Researcher: Which surface of the target does the binder cover?

Modeller: It lies across a largely helical face of a general stress acyl-N-acyltransferase, and reaches the neighbouring loops and the strand at the target's N-terminus. The binder is a 72-residue miniprotein with three helices and a short strand. All structures and effects on binding here are computed, not measured.

Researcher: The target sequence is MYYQLRIATEEDAPTINAFLEKGQAKGGVTIAECTTFVVMEDANGQLAGCLGLEQLNEQEGLLRSLVISDKLGQGHIVSLFQSVQTLGEKKGVDTFYVVANHSASHDFLALMGFTPLKDIPDSVWVSAHAKESLDKEQAVVLQKKSS

The starting binder is DDDDSKLSSEKIKRFLRGMKKVVEKFMKSDEYKELQQQLLKSLDDGSYVRFHIEEDYDEEEWKLLLDFLKYI

Predicted structure:
């Protein structure tokens, strides 16, 4: 089965928010210059996956709002993560963060190249999404540096 | 209840060990290299990146992992 990746535009926000809510993720996301999404679509143009990038400053970004249809597999998720990383690098981001609160998420993110941090970087606190995620028990910030 | 959680955790850990090999192989593949080049081009011109990936994985264990990833 063929899928397509593309970068979302502001016009995609209602479709992305509907997809996030169907995936039981937080909706109400605003797509702006500092926050955008890479989306994966099936052959019919229906969303099958997404991953957001919230730029925290000139060099740091937060990955967020991962939703994956159960029709996608491992390579599709790798492609989503690498695509968002490439998008961030084009924008000048060289450091990526993720907030996760389950041990399985930590192991998966380690496979994607993220390393858990003992201390929460100050830049992460500027994100309302990160603040909400950090309120959850066992929340950990993970980091991946480019190059 | 705790036994069910431990069993699911063990299944996920086994799946991730296998997934590590698949991911490492995929990241060395020509398909991945083409994806990266197409993505750089897509950033400049707004084009779509089309791809097809076939994988051998346990769908039940995969769906368990997806449940933990929903809240990133």
């Amino acid at each position: 089965m063929y899928y397509q990746l593309r970068i979302a535009t502001e016009e995609d926000a209602p479709t992305i928010n509907a997809f996030l809510e169907k995936g039981q993720a937080k909706g109400g996301v605003t797509i702006a210059e500092c926050t955008t999404f890479v989306v994966m679509e099936d052959a019919n143009g229906q969303l099958a996956g997404c991953l957001g990038l919230e730029q925290l400053n000139e060099q740091e970004g937060l990955l967020r709002s991962l939703v994956i249809s159960d029709k996608l597999g491992q390579g599709h998720i790798v492609s989503l993560f690498q695509s968002v990383q490439t998008l961030g690098e084009k924008k000048g981001v060289d450091t990526f963060y993720v907030v996760a609160n389950h041990s399985a998420s930590h192991d998966f993110l380690a496979l994607m190249g993220f390393t858990p941090l003992k201390d929460i970087p100050d830049s992460v606190w500027v994100s309302a999404h990160a603040k909400e995620s950090l309120d959850k028990e066992q929340a950990v910030v993970l980091q991946k540096k480019s190059s | 209840d705790d036994d069910d959680s431990k069993l699911s955790s063990e299944k996920i850990k086994r799946f991730l060990r296998g997934m590590k090999k698949v991911v490492e192989k995929f990241m060395k593949s020509d398909e991945y290299k083409e994806l990266q080049q197409q993505l750089l081009k897509s950033l400049d011109d707004g084009s779509y990146v089309r791809f097809h990936i076939e994988e051998d994985y346990d769908e039940e264990e995969w769906k368990l992992l997806l449940d933990f990833l929903k809240y990133i």

Each mutant is built on the best design so far and compared with it. What do the binder substitutions Y57S and L69M do?

Modeller: Their predicted effect is neutral, so neither is kept. Originally, loop residue Y57 touches target G73, and L69 in helix 3 rests against target L66, S105 and F108. The mutant cannot be placed reliably, which leaves its contacts unknown and the comparison uncertain.

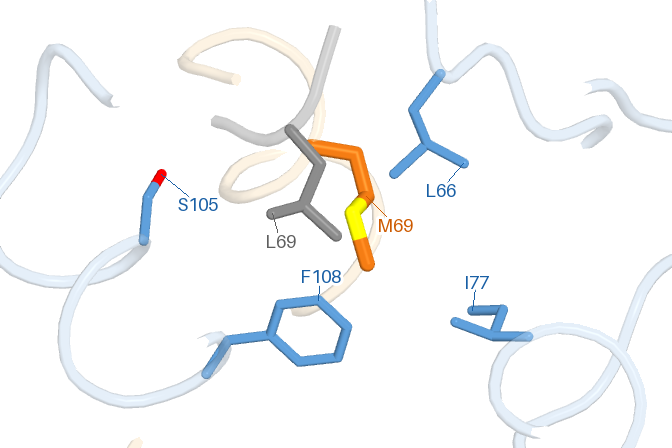
L69M near target L66, I77, S105 and F108, with the old side chain gray, the new one orange and target residues blue. Each close-up shows one of several predicted models, with close polar atoms joined by dashes; the description keeps to bonds found in a majority of the models.

Researcher: What about F15W, I53V and I72V?

Modeller: The prediction is essentially unchanged, and the starting design stays. In helix 1, the larger W15 adds target I77 to the existing Q74 contact. V53 still covers target G75 and H76, while the shorter V72 loses target L109 and a backbone hydrogen bond. Gains and losses may cancel.

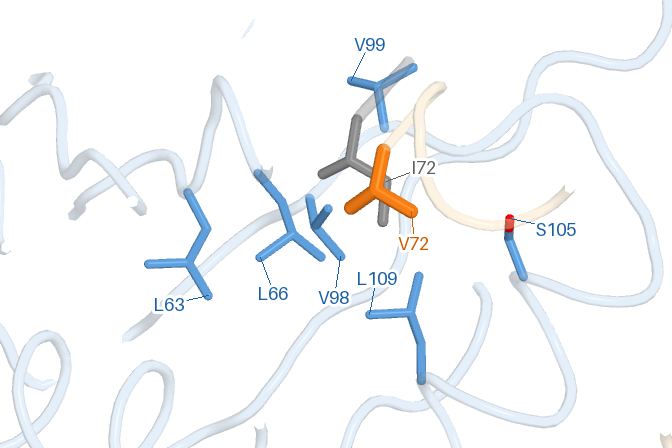
I72V with target L66, V98, S105 and L109.

Researcher: And I53Y with K70N?

Modeller: The pair is neutral in the prediction and is set aside. Y53 keeps target G75 but loses H76. In helix 3, N70 replaces a lysine that only grazes the target and hydrogen-bonds to the backbone of target I68, with no evident net benefit.

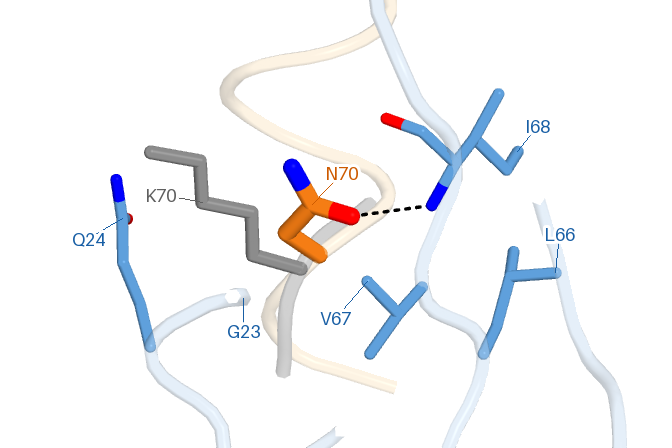
K70N near target Q24, L66 and I68.

Researcher: How do F51V, E55N and F68I fare?

Modeller: The predicted effect is large and positive, and all three carry forward. V51 gives up the phenyl ring's contacts with target M40, H76 and S79, but keeps L5 and the backbone pairing with Y3. Valine's branched side chain generally suits a strand. In the following loop, N55 retains glutamate's hydrogen bonds to the backbone of target Q74 and G75, adds one to H76 and touches G73. I68 in helix 3 stays on target A104 and S105 but leaves H102. Smaller side chains may let the binder settle better, though no single substitution can take the credit.

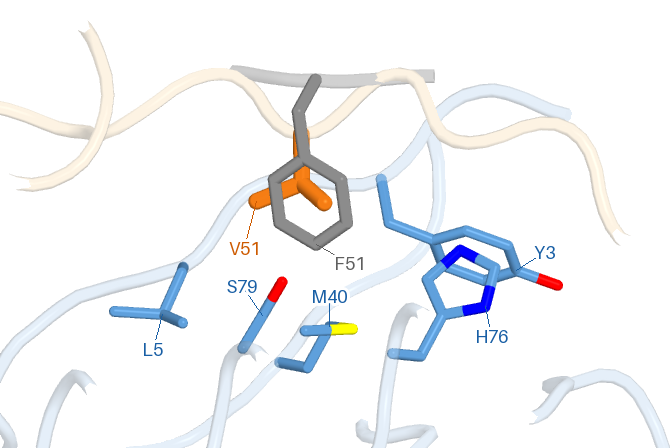
F51V with target Y3, L5, M40, H76 and S79.

Researcher: What happens with V23N, Q36F and K70R?

Modeller: They have a strongly negative predicted effect and are dropped. V23 in helix 1 sits against target V78 and L111, whereas Q36 and K70 are peripheral. A polar asparagine on that hydrophobic patch is a plausible cause, but the mutant's position is too uncertain to check.

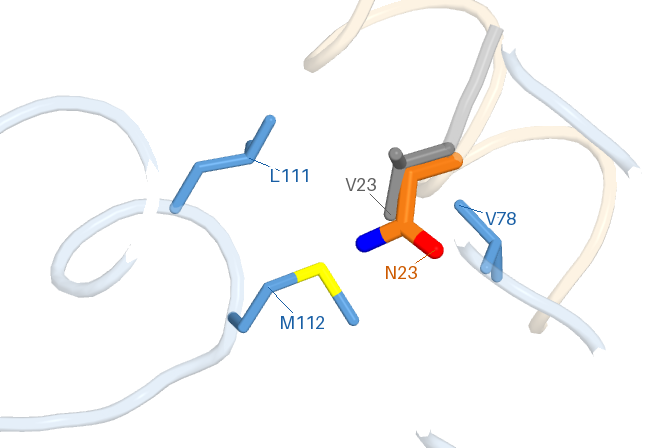
V23N near target V78, L111 and M112.

Researcher: What is the outcome for F15Y, D44A and I68F?

Modeller: A large negative effect is predicted, so none is retained. Beforehand, F15 touches target Q74, D44 skims target K90, and I68 meets target A104 and S105. Restoring phenylalanine at 68 reverses part of the earlier successful combination, but with two other changes and no trustworthy arrangement, the cause stays open.

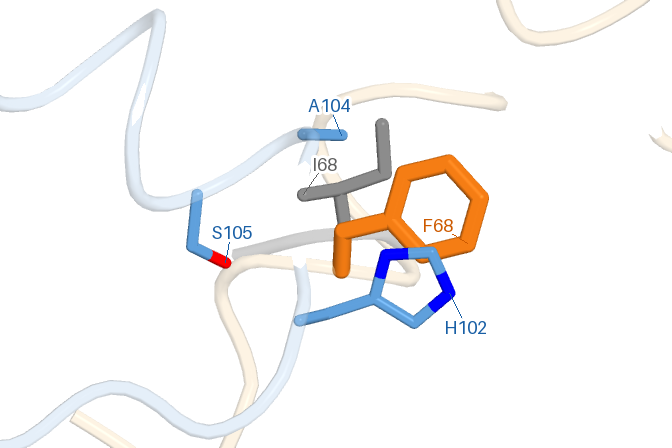
I68F near target H102, A104 and S105.

Researcher: How about L16I, N55D and D56S?

Modeller: These come out negative in the prediction and are discarded. I16 keeps leucine's contacts with target D107 and F108. D55 loses the hydrogen bonds to target Q74 and H76, and S56 loses its predecessor's backbone bond to Q74. Unlike asparagine, aspartate has no side-chain hydrogen-bond donor, so weaker anchoring of this loop is a reasonable inference.

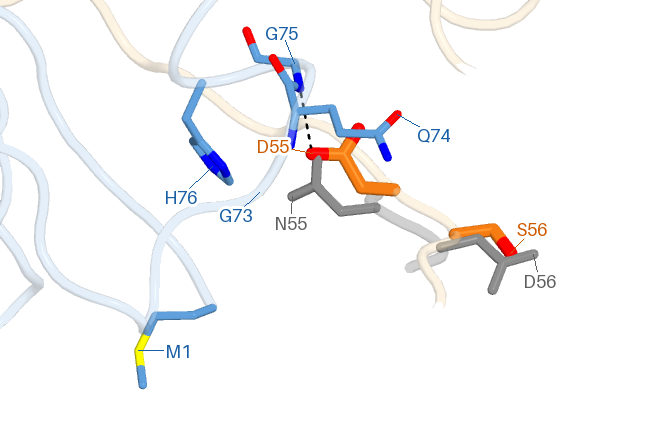
N55D and D56S beside target G73, Q74, G75 and H76.

Researcher: What follows from S42Y, H52N and L66Q?

Modeller: The predicted effect is positive, making this the best design so far. In helix 2, S42 hardly reaches target I7, while Y42 lies against R6 and I7 and hydrogen-bonds to the I7 backbone. N52 meets target Y2, where histidine only brushed M1. Q66 gives up leucine's close contacts with target I68 and D70. Tyrosine's longer reach may help, though it is not tested alone.

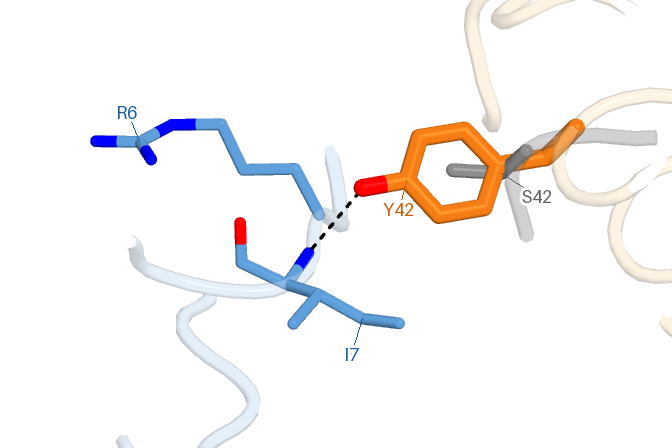
S42Y with target R6 and I7.

Researcher: And Y57F together with K70R?

Modeller: Their effect on predicted binding is positive, and both are kept. Y57 only skims target D70, but F57 nestles against target L72, G73, Q74 and I77. Without its hydroxyl, the ring is probably easier to bury. R70 remains marginal, near target Q24. K70R also appeared in a much poorer mutant, so a combination's result cannot be assigned to each member.

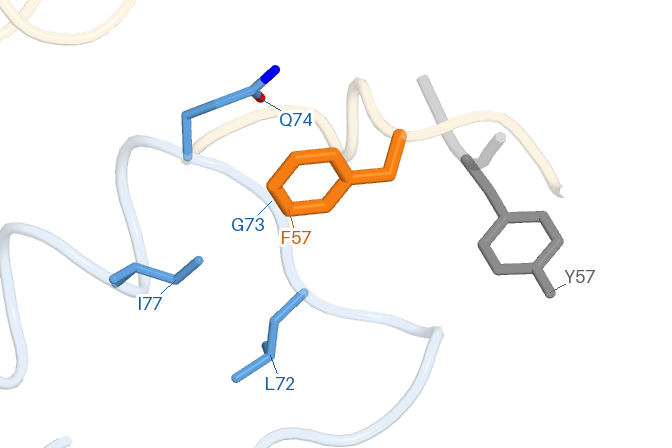
Y57F with target L72, G73, Q74 and I77, the old binder being overlaid on the new pose.

Researcher: What do Y48P, I53Y and D56K bring?

Modeller: A positive predicted effect, and all three join the best design so far. Y53 covers target G75 and H76 as isoleucine did, and adds a hydrogen bond to S79. P48 largely withdraws from target Q4, and K56, like the aspartate, touches the target only lightly. I53Y was part of a neutral mutant when binder F51 still occupied target H76 and S79, so V51 may have made room for it.

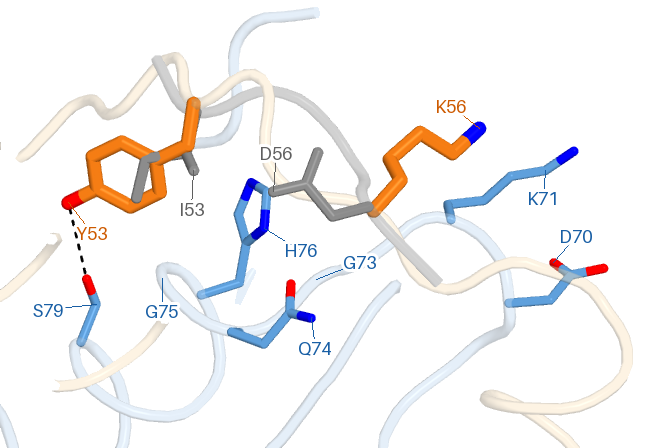
I53Y and D56K near target D70, K71, G75, H76 and S79.

Researcher: What about F26M, K56R and F57I?

Modeller: Here the predicted effect is sharply negative, and the mutant is rejected. M26 in helix 1 preserves the contacts with target G75 and V78, and R56 stays peripheral. I57 only grazes target L72, G73 and Q74 and loses I77. A branched side chain may be unable to fill the site the flat ring occupies, although the other substitutions could contribute.

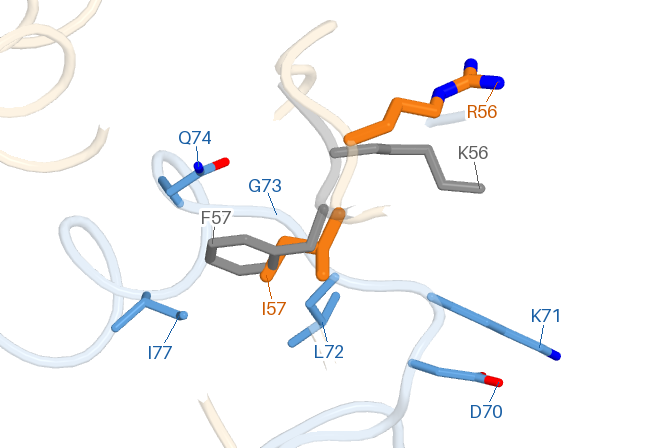
F57I and K56R near target K71, L72, G73, Q74 and I77.

Researcher: How does L7E with L69M compare?

Modeller: No real change is predicted, so neither is adopted. Binder position 7 makes no lasting contact with either side chain. M69 keeps target L66 and I68 and trades F108 for V67, suggesting that another flexible hydrophobic residue fits here.

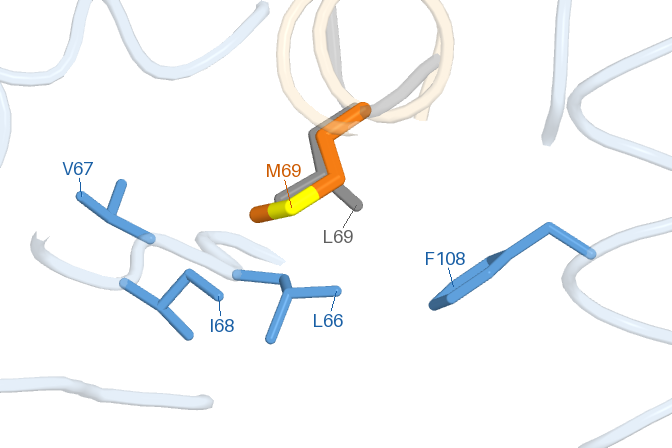
L69M with target L66, V67, I68 and F108.

Researcher: And L7M with L16T?

Modeller: The predicted effect is neutral, and the best design so far stands. M7 also stays off the interface. T16 exchanges leucine's contact with target F108 for D107 and L111, so this part of helix 1 seems to accept a smaller, more polar residue.

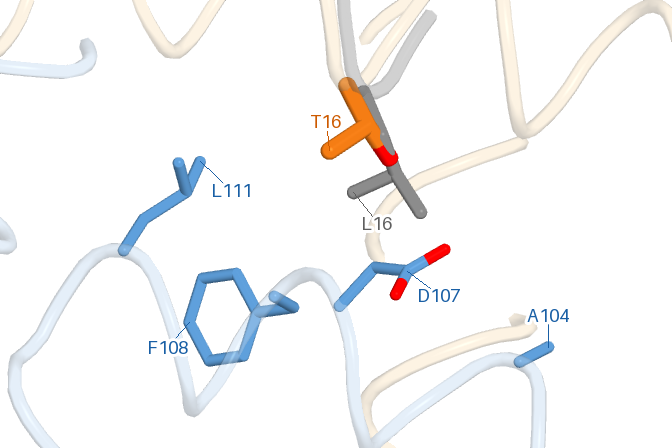
L16T with target A104, D107, F108 and L111.

Researcher: What comes of L39F and W62Q?

Modeller: They leave the prediction about level and are not kept. F39 in helix 2 holds target S83 and T86 and swaps Q82 for L5. Q62 in helix 3 retains target D70 but loses tryptophan's contact and hydrogen bond with S69. Either both are tolerated or their effects offset.

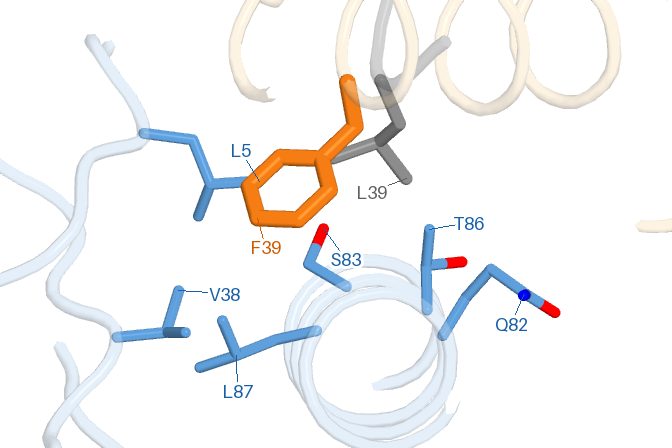
L39F with target L5, Q82, S83 and T86.

Researcher: How about K56D and W62Y?

Modeller: Neither a positive nor a negative effect is predicted, so both are left out. D56 gains a hydrogen bond to the backbone of target Q74. Y62 stays over target S69 and D70, bonding to the backbone of I68 and D70 instead of S69. The extra bonds bring no visible advantage, and charge at binder position 56 seems to matter little.

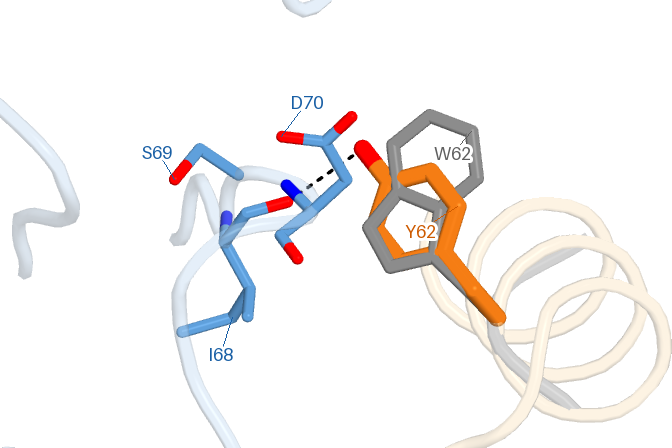
W62Y with target I68, S69 and D70.

Researcher: What is the result for F26Y, Y32Q and N52W?

Modeller: It is a negative predicted effect, and none goes forward. Y26 keeps target V78 but loses G75. In helix 2, Q32 gives up tyrosine's contact with V78 and its hydrogen bond to target Q82. W52 touches target M1 and Y2 but lacks asparagine's bond to the M1 backbone. Binder M19 and V23 also lose hydrophobic contacts, so the cluster around V78 may be loosening.

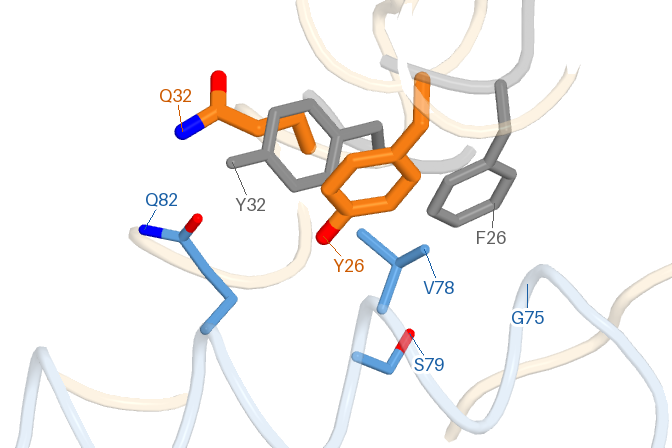
F26Y and Y32Q with target G75, V78, S79 and Q82.

Researcher: And L35Y with L65I?

Modeller: Their predicted effect is negligible, and they are passed over. Y35 in helix 2 keeps target S79 and Q82 and adds hydrogen bonds to S79 and S83. I65 in helix 3 holds target I77 and F108 but loses I68. Binder Y32 and L39 also lose close contact with Q82, perhaps offsetting the new bonds.

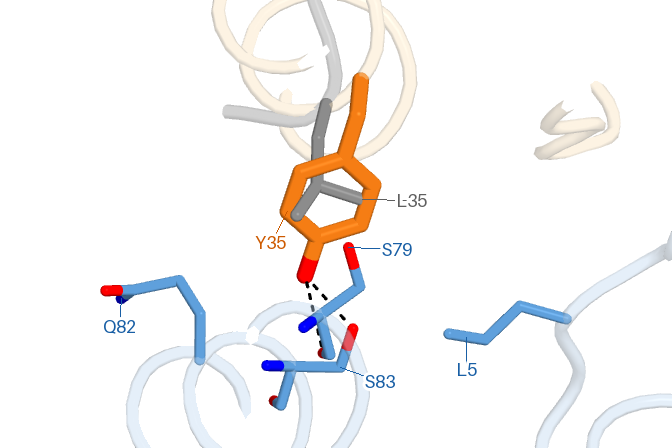
L35Y with target L5, S79, Q82 and S83.

Researcher: What do V22Q, Q36N and K56Y do?

Modeller: In prediction they are neutral, so they are not carried forward. Q22 touches target Q74 as valine did, N36 sits more closely against target Q82, and Y56 lies on target K71, L72 and H76, where lysine made only glancing contacts. The added contacts do not explain the unchanged result.

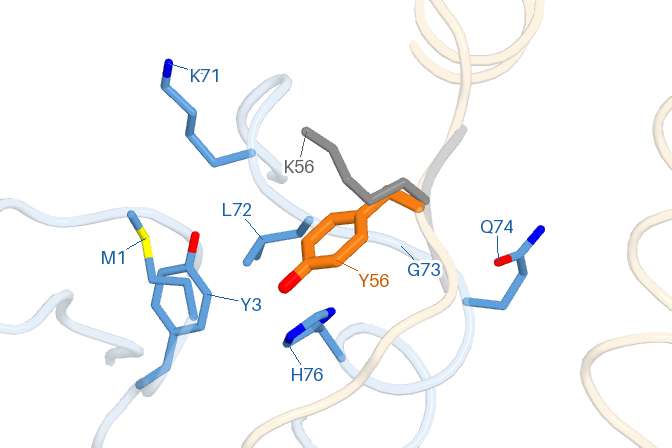
K56Y near target K71, L72 and H76.

Researcher: Which design is best overall?

Modeller: The one carrying S42Y, Y48P, F51V, H52N, I53Y, E55N, D56K, Y57F, L66Q, F68I and K70R. Its predicted binding is far better than the starting design's, and its interface is confidently modelled.

Its sequence is DDDDSKLSSEKIKRFLRGMKKVVEKFMKSDEYKELQQQLLKYLDDGSPVRVNYENKFDEEEWKLLQDILRYI

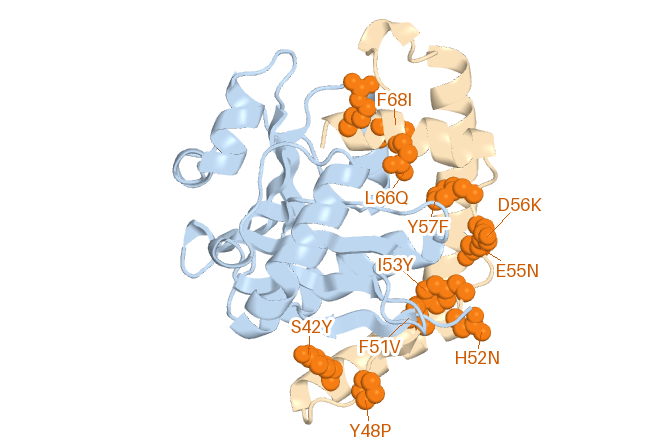
The whole final complex, with the target pale blue, the binder pale orange and side chains that differ from the start as orange spheres.

Researcher: What does this target want from a binder?

Modeller: The predictions favor hydrophobic cover for target V78, F108, L111 and M112, supplied by binder M19, V23 and F26, with L65, I68 and L69 also meeting F108. Along helix 2, they favor Y32 at target V78 and Q82, and Y42 reaching target I7. Binder V49 and V51 pair through their backbones with target L5 and Y3. Around target residues 72 to 79, the preferred set is tyrosine at binder position 53, asparagine at 55 and phenylalanine at 57. Binder positions 7, 16, 56 and 62 look more permissive.

The predictions argue against polar replacements at binder positions 23 and 32, aspartate at 55, isoleucine at 57 and possibly a return to phenylalanine at 68. These preferences are all inferred from combined substitutions, and extra contacts or hydrogen bonds often leave predicted binding unchanged.